# Engineering a minibinder against a TrkA C-terminal domain protein

The target is a TrkA C-terminal domain-containing protein from Asanoa.

Target sequence: MFVERTLLPGVGASHAVTTGRRQRIGVVAHHSGQRDVILYDPDDPGRAAATVALDGREARQVAELLAGTVAVDQLDTSVWRIRVPATSPYIGRLLPRGTPEVVVVVRADRAIAPHGDLTLLAGDLLVVVGDRTAVDKLAHALG

Starting binder: MSKEEKIEKYLEKTRLLFRVARLLFKLAGGVVDPDDEEDENDADLGVNPDPDFTLAQLREIYKAAKEQYKDTKKELKREREREREQ

The two are predicted to dock like this:
Amino acid sequence: MFVERTLLPGVGASHAVTTGRRQRIGVVAHHSGQRDVILYDPDDPGRAAATVALDGREARQVAELLAGTVAVDQLDTSVWRIRVPATSPYIGRLLPRGTPEVVVVVRADRAIAPHGDLTLLAGDLLVVVGDRTAVDKLAHALG
Amino acid sequence: MSKEEKIEKYLEKTRLLFRVARLLFKLAGGVVDPDDEEDENDADLGVNPDPDFTLAQLREIYKAAKEQYKDTKKELKREREREREQ
């Protein structure tokens, strides 16, 4: 699958792909941080048939829905960040205990020490210590 | 695994997070408490120098990691004293 890139002076960059069903979808990444998702007209490939404007938060949510996975960022060899998506089955449930060890939860720019009664909310950032395999299992469960 | 051993394993994890958080905060331009500088060489850590956290978030993680590490050390000390008295 080929990704076409076009620079848009004064705006940002546009990336587009053509799917196996000959549908063309694109994303315009603005310098402002806004992302436009574009469905192109199959009968006029340069023309947008539909456009949806997303801010950075909305774009991250859509990306997670499309990928079906939870974003995992490595901070160190054994220290990781996992974001709880809005679609997580764990929203409102107790923080998982065990491996990998969740040591800090970042919520609304505050760091919370995890205790036995802490329940997860959408957008929580879990700072965890563990190996890649354990972290991947937790991320899969959260998403 | 004994209660003491569980606490010891958690202490290792909180110590690692404290070291990583301290280094990341310093790299982002934060000022760490001089009393938090340990004899250990944090240059041995393989941290990602550009994590997707704001300076304010890194400060919060540093403070929380420090508190967790200190609290875990106290918990271990109390458990060792408890076991001696049995």

Every structure and every effect on binding described here is a computational prediction, not a measurement.

## The binder's loop and its neighbours

Mutant 1 combines F53->H and I61->T. The binder's loop residue F53 rests against target L75, R81 and L125, while I61, on helix 3, meets target V106. The pair is predicted to be strongly deleterious, and no reliable complex emerges. Polar groups probably suit this largely hydrophobic surface poorly, although the two effects cannot be separated.

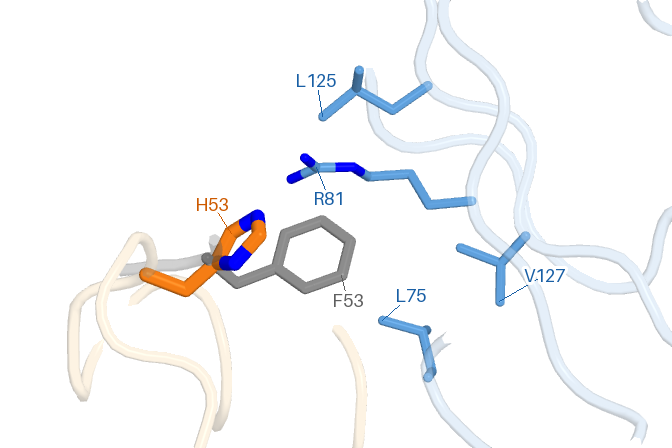
F53->H is overlaid on the earlier pose, with the old side chain gray, the new one orange and target L75, R81, L125 and V127 blue. Each close-up shows one of several predicted models, with close polar atoms joined by dashes; the text goes by what most predictions agree on, which may be fewer bonds.

Mutant 2 carries Y10->N and N48->I. Y10, on helix 1, touches target E101; loop residue N48 hydrogen-bonds to the backbone of target Q74 and L75. It underperforms the starting design in silico, and its placement is uncertain. Isoleucine cannot make a side-chain hydrogen bond, but losing the tyrosine ring may also matter.

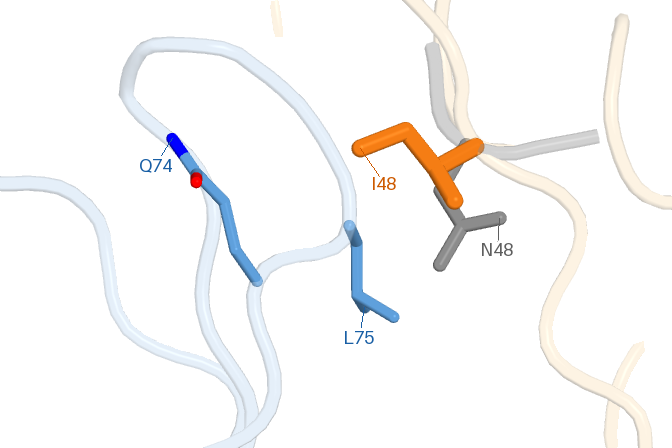
N48->I is shown beside target Q74 and L75.

Mutant 3 introduces P51->V and D52->P. P51 only grazes target L75, while D52 forms a salt bridge with target R81 and lies near target D73. The change is predicted to be strongly beneficial, and this mutant becomes the current lead. V51 now contacts target D73, L75 and R81, and P52 keeps the packing and backbone hydrogen bond to R81. Better loop packing and relief of repulsion from D73 plausibly outweigh the lost salt bridge.

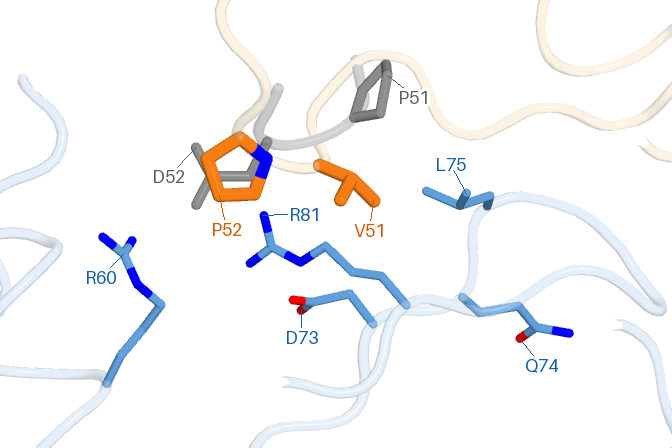
P51->V and D52->P appear with target D73, Q74, L75 and R81.

## Contacts across the helices and loop

Mutant 4 pairs L16->M with E60->V. L16, on helix 1, contacts target V79; E60, on helix 3, lies against target R110 and A111 and hydrogen-bonds to the A111 backbone. The combination is predicted to be severely damaging, leaving no dependable binding mode. Valine's inability to make that bond may contribute, as may methionine's different shape.

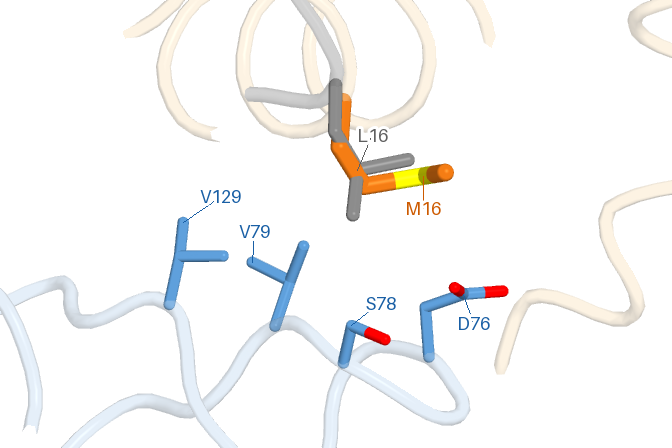
L16->M is drawn with target D76, S78, V79 and V129.

Mutant 5 contains Y10->F, L24->Q, L45->D and E60->R. Y10 meets target E101 and E60 meets target R110 and A111, whereas L24 and L45 merely brush target L75 and D76, respectively. It greatly underperforms in silico and cannot be placed with confidence. Repulsion is one possible cause, since the new arginine would lie near target R110 and the new aspartate near target D76.

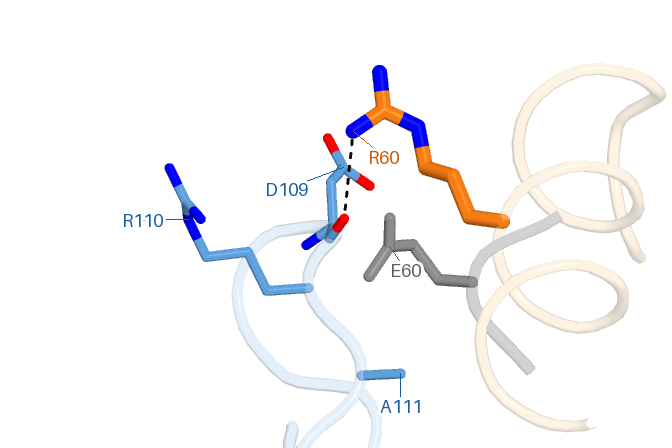
E60->R appears beside target D109, R110 and A111.

Mutant 6 makes the single mutation N48->D, at the residue bonded to the backbone of target Q74 and L75. It is predicted to be deleterious. The backbone-to-backbone bond with L75 survives, but D48 loses the Q74 bond and the L75 packing, and binder V51 parts from target D73 and R81. Asparagine's amide probably donates a hydrogen bond that aspartate, despite its similar shape, cannot supply.

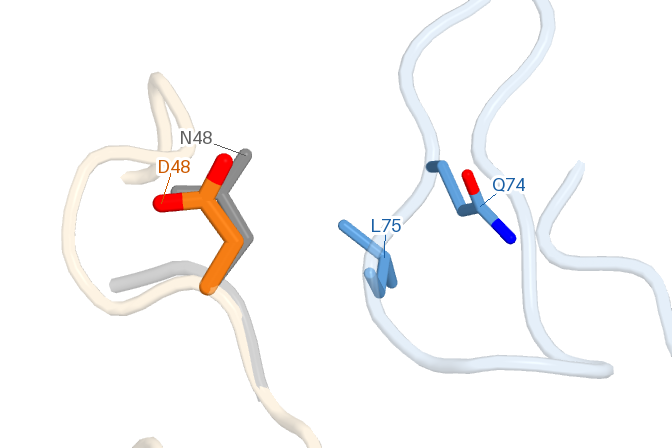
N48->D is shown with target Q74 and L75.

Mutant 7 joins M1->L with A56->V. M1 has no persistent target contact, and A56, on helix 3, skims target D109. The pair is predicted to be advantageous, and both mutations enter the current lead. L1 and V56 engage the target no more than their predecessors, so the contacts do not explain the gain.

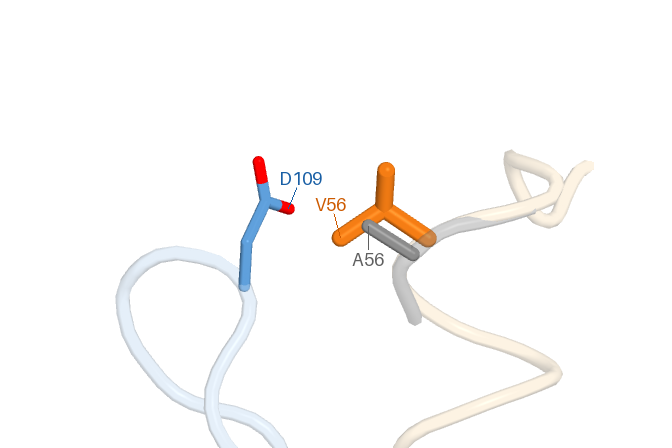
A56->V is drawn next to target D109.

Mutant 8 carries Y10->W, K13->Q, V20->N and L45->D. Y10 touches target E101, and K13 forms a salt bridge with it while contacting target V129. V20 sits against target D76 and V79, and L45 grazes that same aspartate. The set is predicted to be highly deleterious, with no trustworthy pose. Removing the salt bridge and making hydrophobic positions polar are both plausible causes.

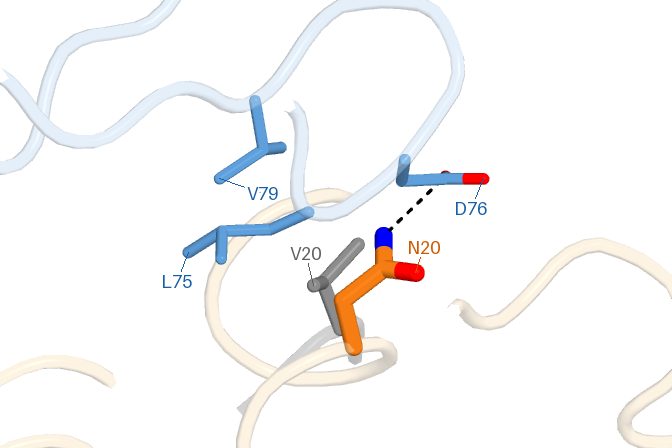
V20->N appears with target L75, D76 and V79.

## The patch around target L75 and R81

Mutant 9 combines P52->R and F53->N. P52 lies against target D73 and R81, and F53 against target L75, R81 and L125. It underperforms the current lead in silico by a wide margin, and the complex is poorly defined. The loop presumably suffers from losing proline's rigidity, the aromatic ring, or both.

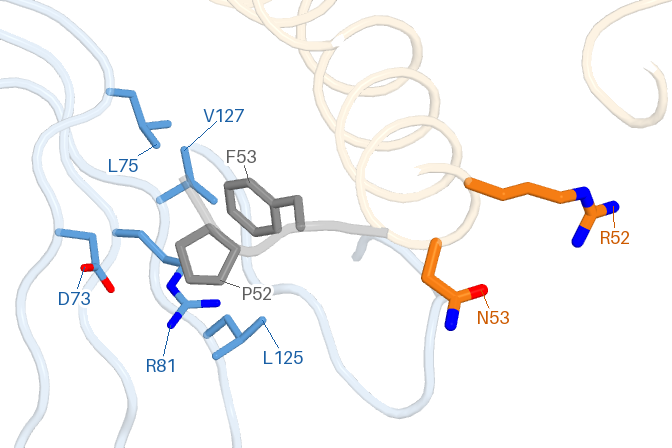
P52->R and F53->N are overlaid on the earlier pose, near target D73, L75, R81 and L125.

Mutant 10 alters the same loop contacts with P52->Y and F53->M, adding Y10->M beside target E101 and L45->M at the fringe of target D76. This is predicted to be damaging. M10 and M45 keep the earlier contacts, and Y52 makes backbone hydrogen bonds to target D73 and R81 but no longer packs against them. M53 misses target L125, and binder Q57 loses its packing against target D109. Looser packing may account for the decline.

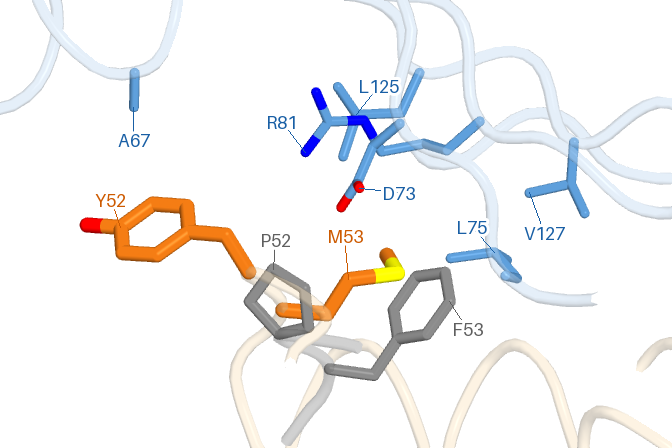
P52->Y and F53->M are shown with target D73, L75, R81 and L125.

## The helices against the target's strands

Mutant 11 contains L17->M, V47->A, T54->I and Q68->K. L17, on helix 1, nestles among target V103, V104 and V127; Q68, on helix 3, bonds to the V103 backbone and touches target A113. In the loop, V47 lightly contacts target L75 and D76, and T54 skims target D109. The set is predicted to be very damaging and yields no reliable pose. Disturbed packing at 17 or a lost bond at 68 could be responsible.

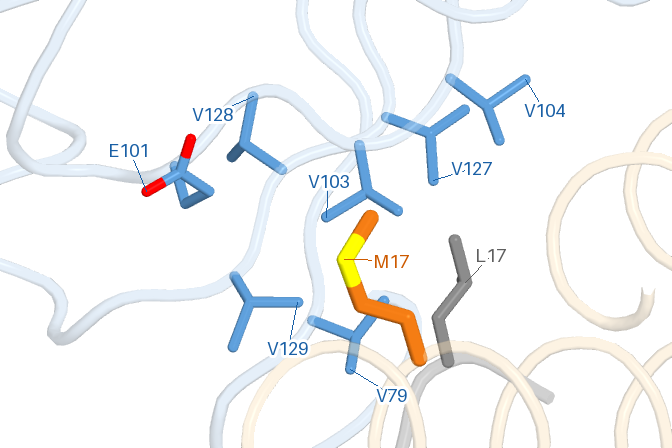
L17->M is overlaid on the earlier pose, among target V103, V104, V127 and V129.

Mutant 12 makes only L16->F, replacing the leucine that rests on target V79. It is predicted to be strongly deleterious, and the binder no longer has a convincing placement. Both residues are hydrophobic, so the likely problem is fitting a larger, rigid ring.

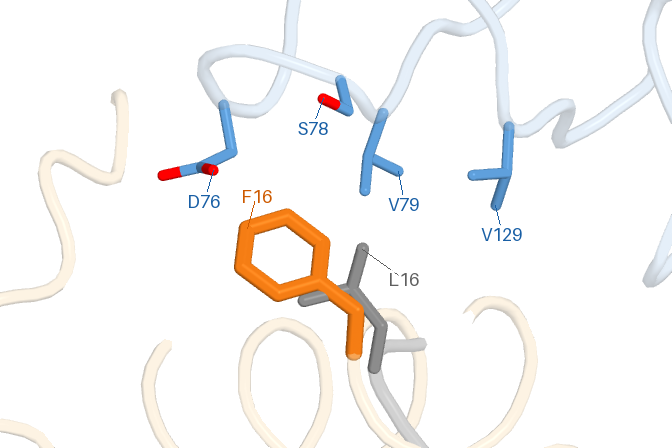
L16->F appears with target D76, S78, V79 and V129.

Mutant 13 pairs L17->P, facing target V103, V104 and V127, with E60->L, facing target R110 and A111. It heavily underperforms in silico, with no clear binding mode. Proline probably distorts helix 1, and leucine cannot reproduce glutamate's hydrogen bond to the target backbone.

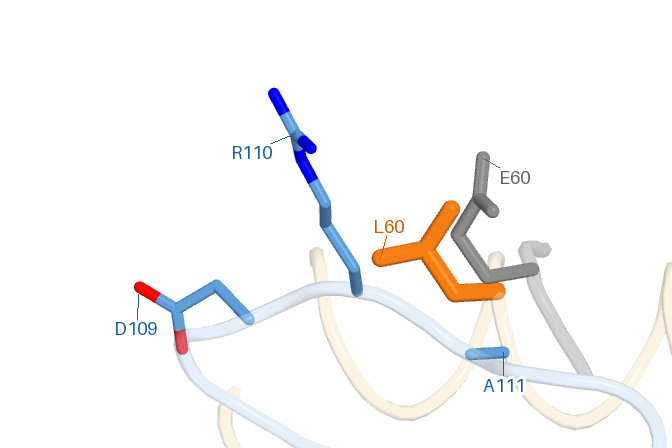
E60->L is drawn beside target D109, R110 and A111.

Mutant 14 introduces A64->V on helix 3, where alanine touches target V104. It outperforms the current lead in silico and replaces it. V64 contacts target A111 and A113 instead. Binder Q57 trades its contacts with target D109 for a bond to the target's A108 backbone, and binder L24 stops packing against target L75. The larger side chain seems to fill spare room and shift the helix's fit.

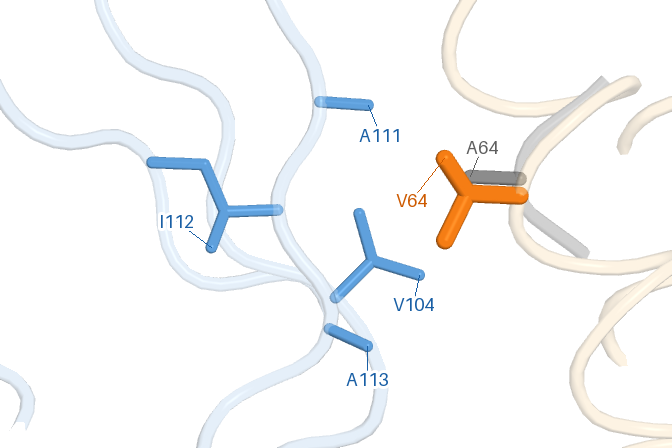
A64->V is shown with target V104, A111, I112 and A113.

## Where the loop meets helix 3

Mutant 15 carries F53->Y, adding a hydroxyl to the ring that contacts target L75, R81 and L125. This is predicted to be severely damaging. Y53 retains L75 and R81 but loses L125, and binder P52 no longer packs against target R81. The site apparently accommodates a polar ring tip poorly.

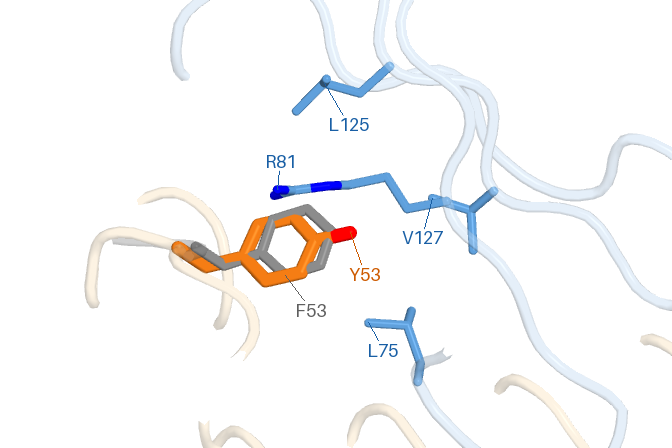
F53->Y appears among target L75, R81, L125 and V127.

Mutant 16 combines G46->K, D50->E, V51->Q and I61->L. The G46 backbone bonds to target D76, D50 has no lasting contact, V51 meets target D73, L75 and R81, and I61 meets target V106. The set is predicted to be beneficial and is carried forward whole. K46 keeps the backbone bond, E50 remains free, and Q51 only brushes target L75. L61 now reaches target V104 and V127. Binder P52, F53 and V64 gain packing against target D73, V106 and V104, respectively, although P52 loses its bond to target R81. Broader hydrophobic packing may explain the gain, but no single mutation can be credited.

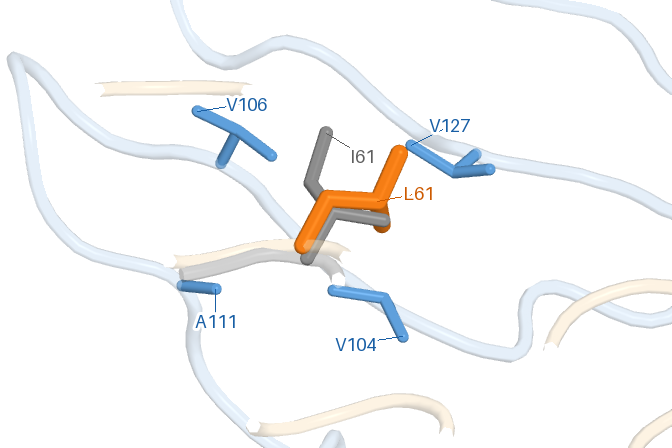
I61->L is drawn with target V104, V106, A111 and V127.

Mutant 17 is the reversion L61->I, at the residue contacting target V104 and V127. It is predicted to be neutral, and the current lead keeps leucine. I61 returns to target V106 and binder V64 loses target V104, while binder Q51 and F53 gain packing against target L75 and V127, respectively. Neighbours appear to compensate, suggesting that leucine alone does not account for the preceding gain.

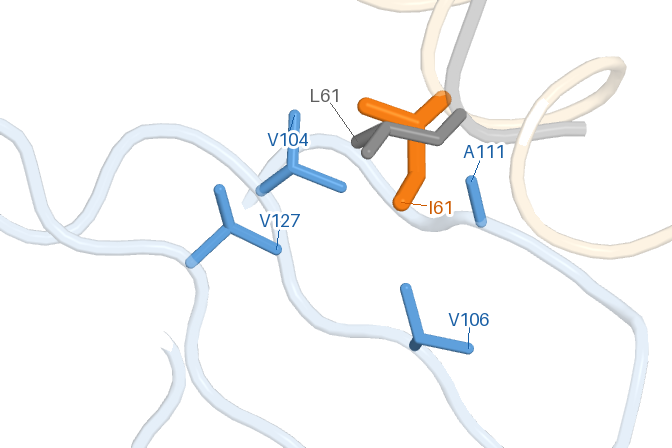
L61->I is shown beside target V104, V106, A111 and V127.

## The whole interface

The best design is mutant 16, which greatly outperforms the start in silico and has a confidently predicted interface. It carries M1->L, G46->K, D50->E, P51->Q, D52->P, A56->V, I61->L and A64->V.

Final binder: LSKEEKIEKYLEKTRLLFRVARLLFKLAGGVVDPDDEEDENDADLKVNPEQPFTLVQLRELYKVAKEQYKDTKKELKREREREREQ

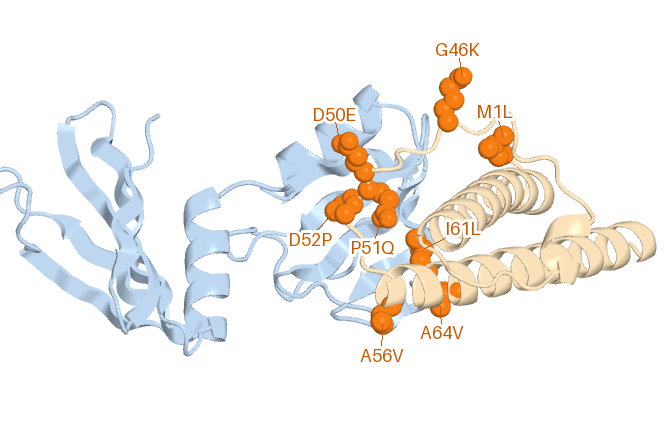
The final complex shows the target in pale blue, the binder in pale orange and the side chains changed from the start as orange spheres.

The predictions favor a binder that covers the target's exposed valines and leucines with closely fitted hydrophobic side chains: L16, L17 and V20 on helix 1, phenylalanine at 53, leucine or isoleucine at 61, and valine at 64. Around these, they favor an amide at 48 to bond with the target backbone and a loop with proline at 52. They also support retaining binder Y10, the K13 salt bridge, and the bonds from E60 and Q68 to the target backbone. Single mutations back the preferences at 16, 48, 53, 61 and 64; the others rest on combined changes.

The predictions argue against a bulky ring at 16, polar groups at 53 and aspartate at 48. Less directly, they discourage proline within helix 1 and like charges beside target D73, D76 or R110.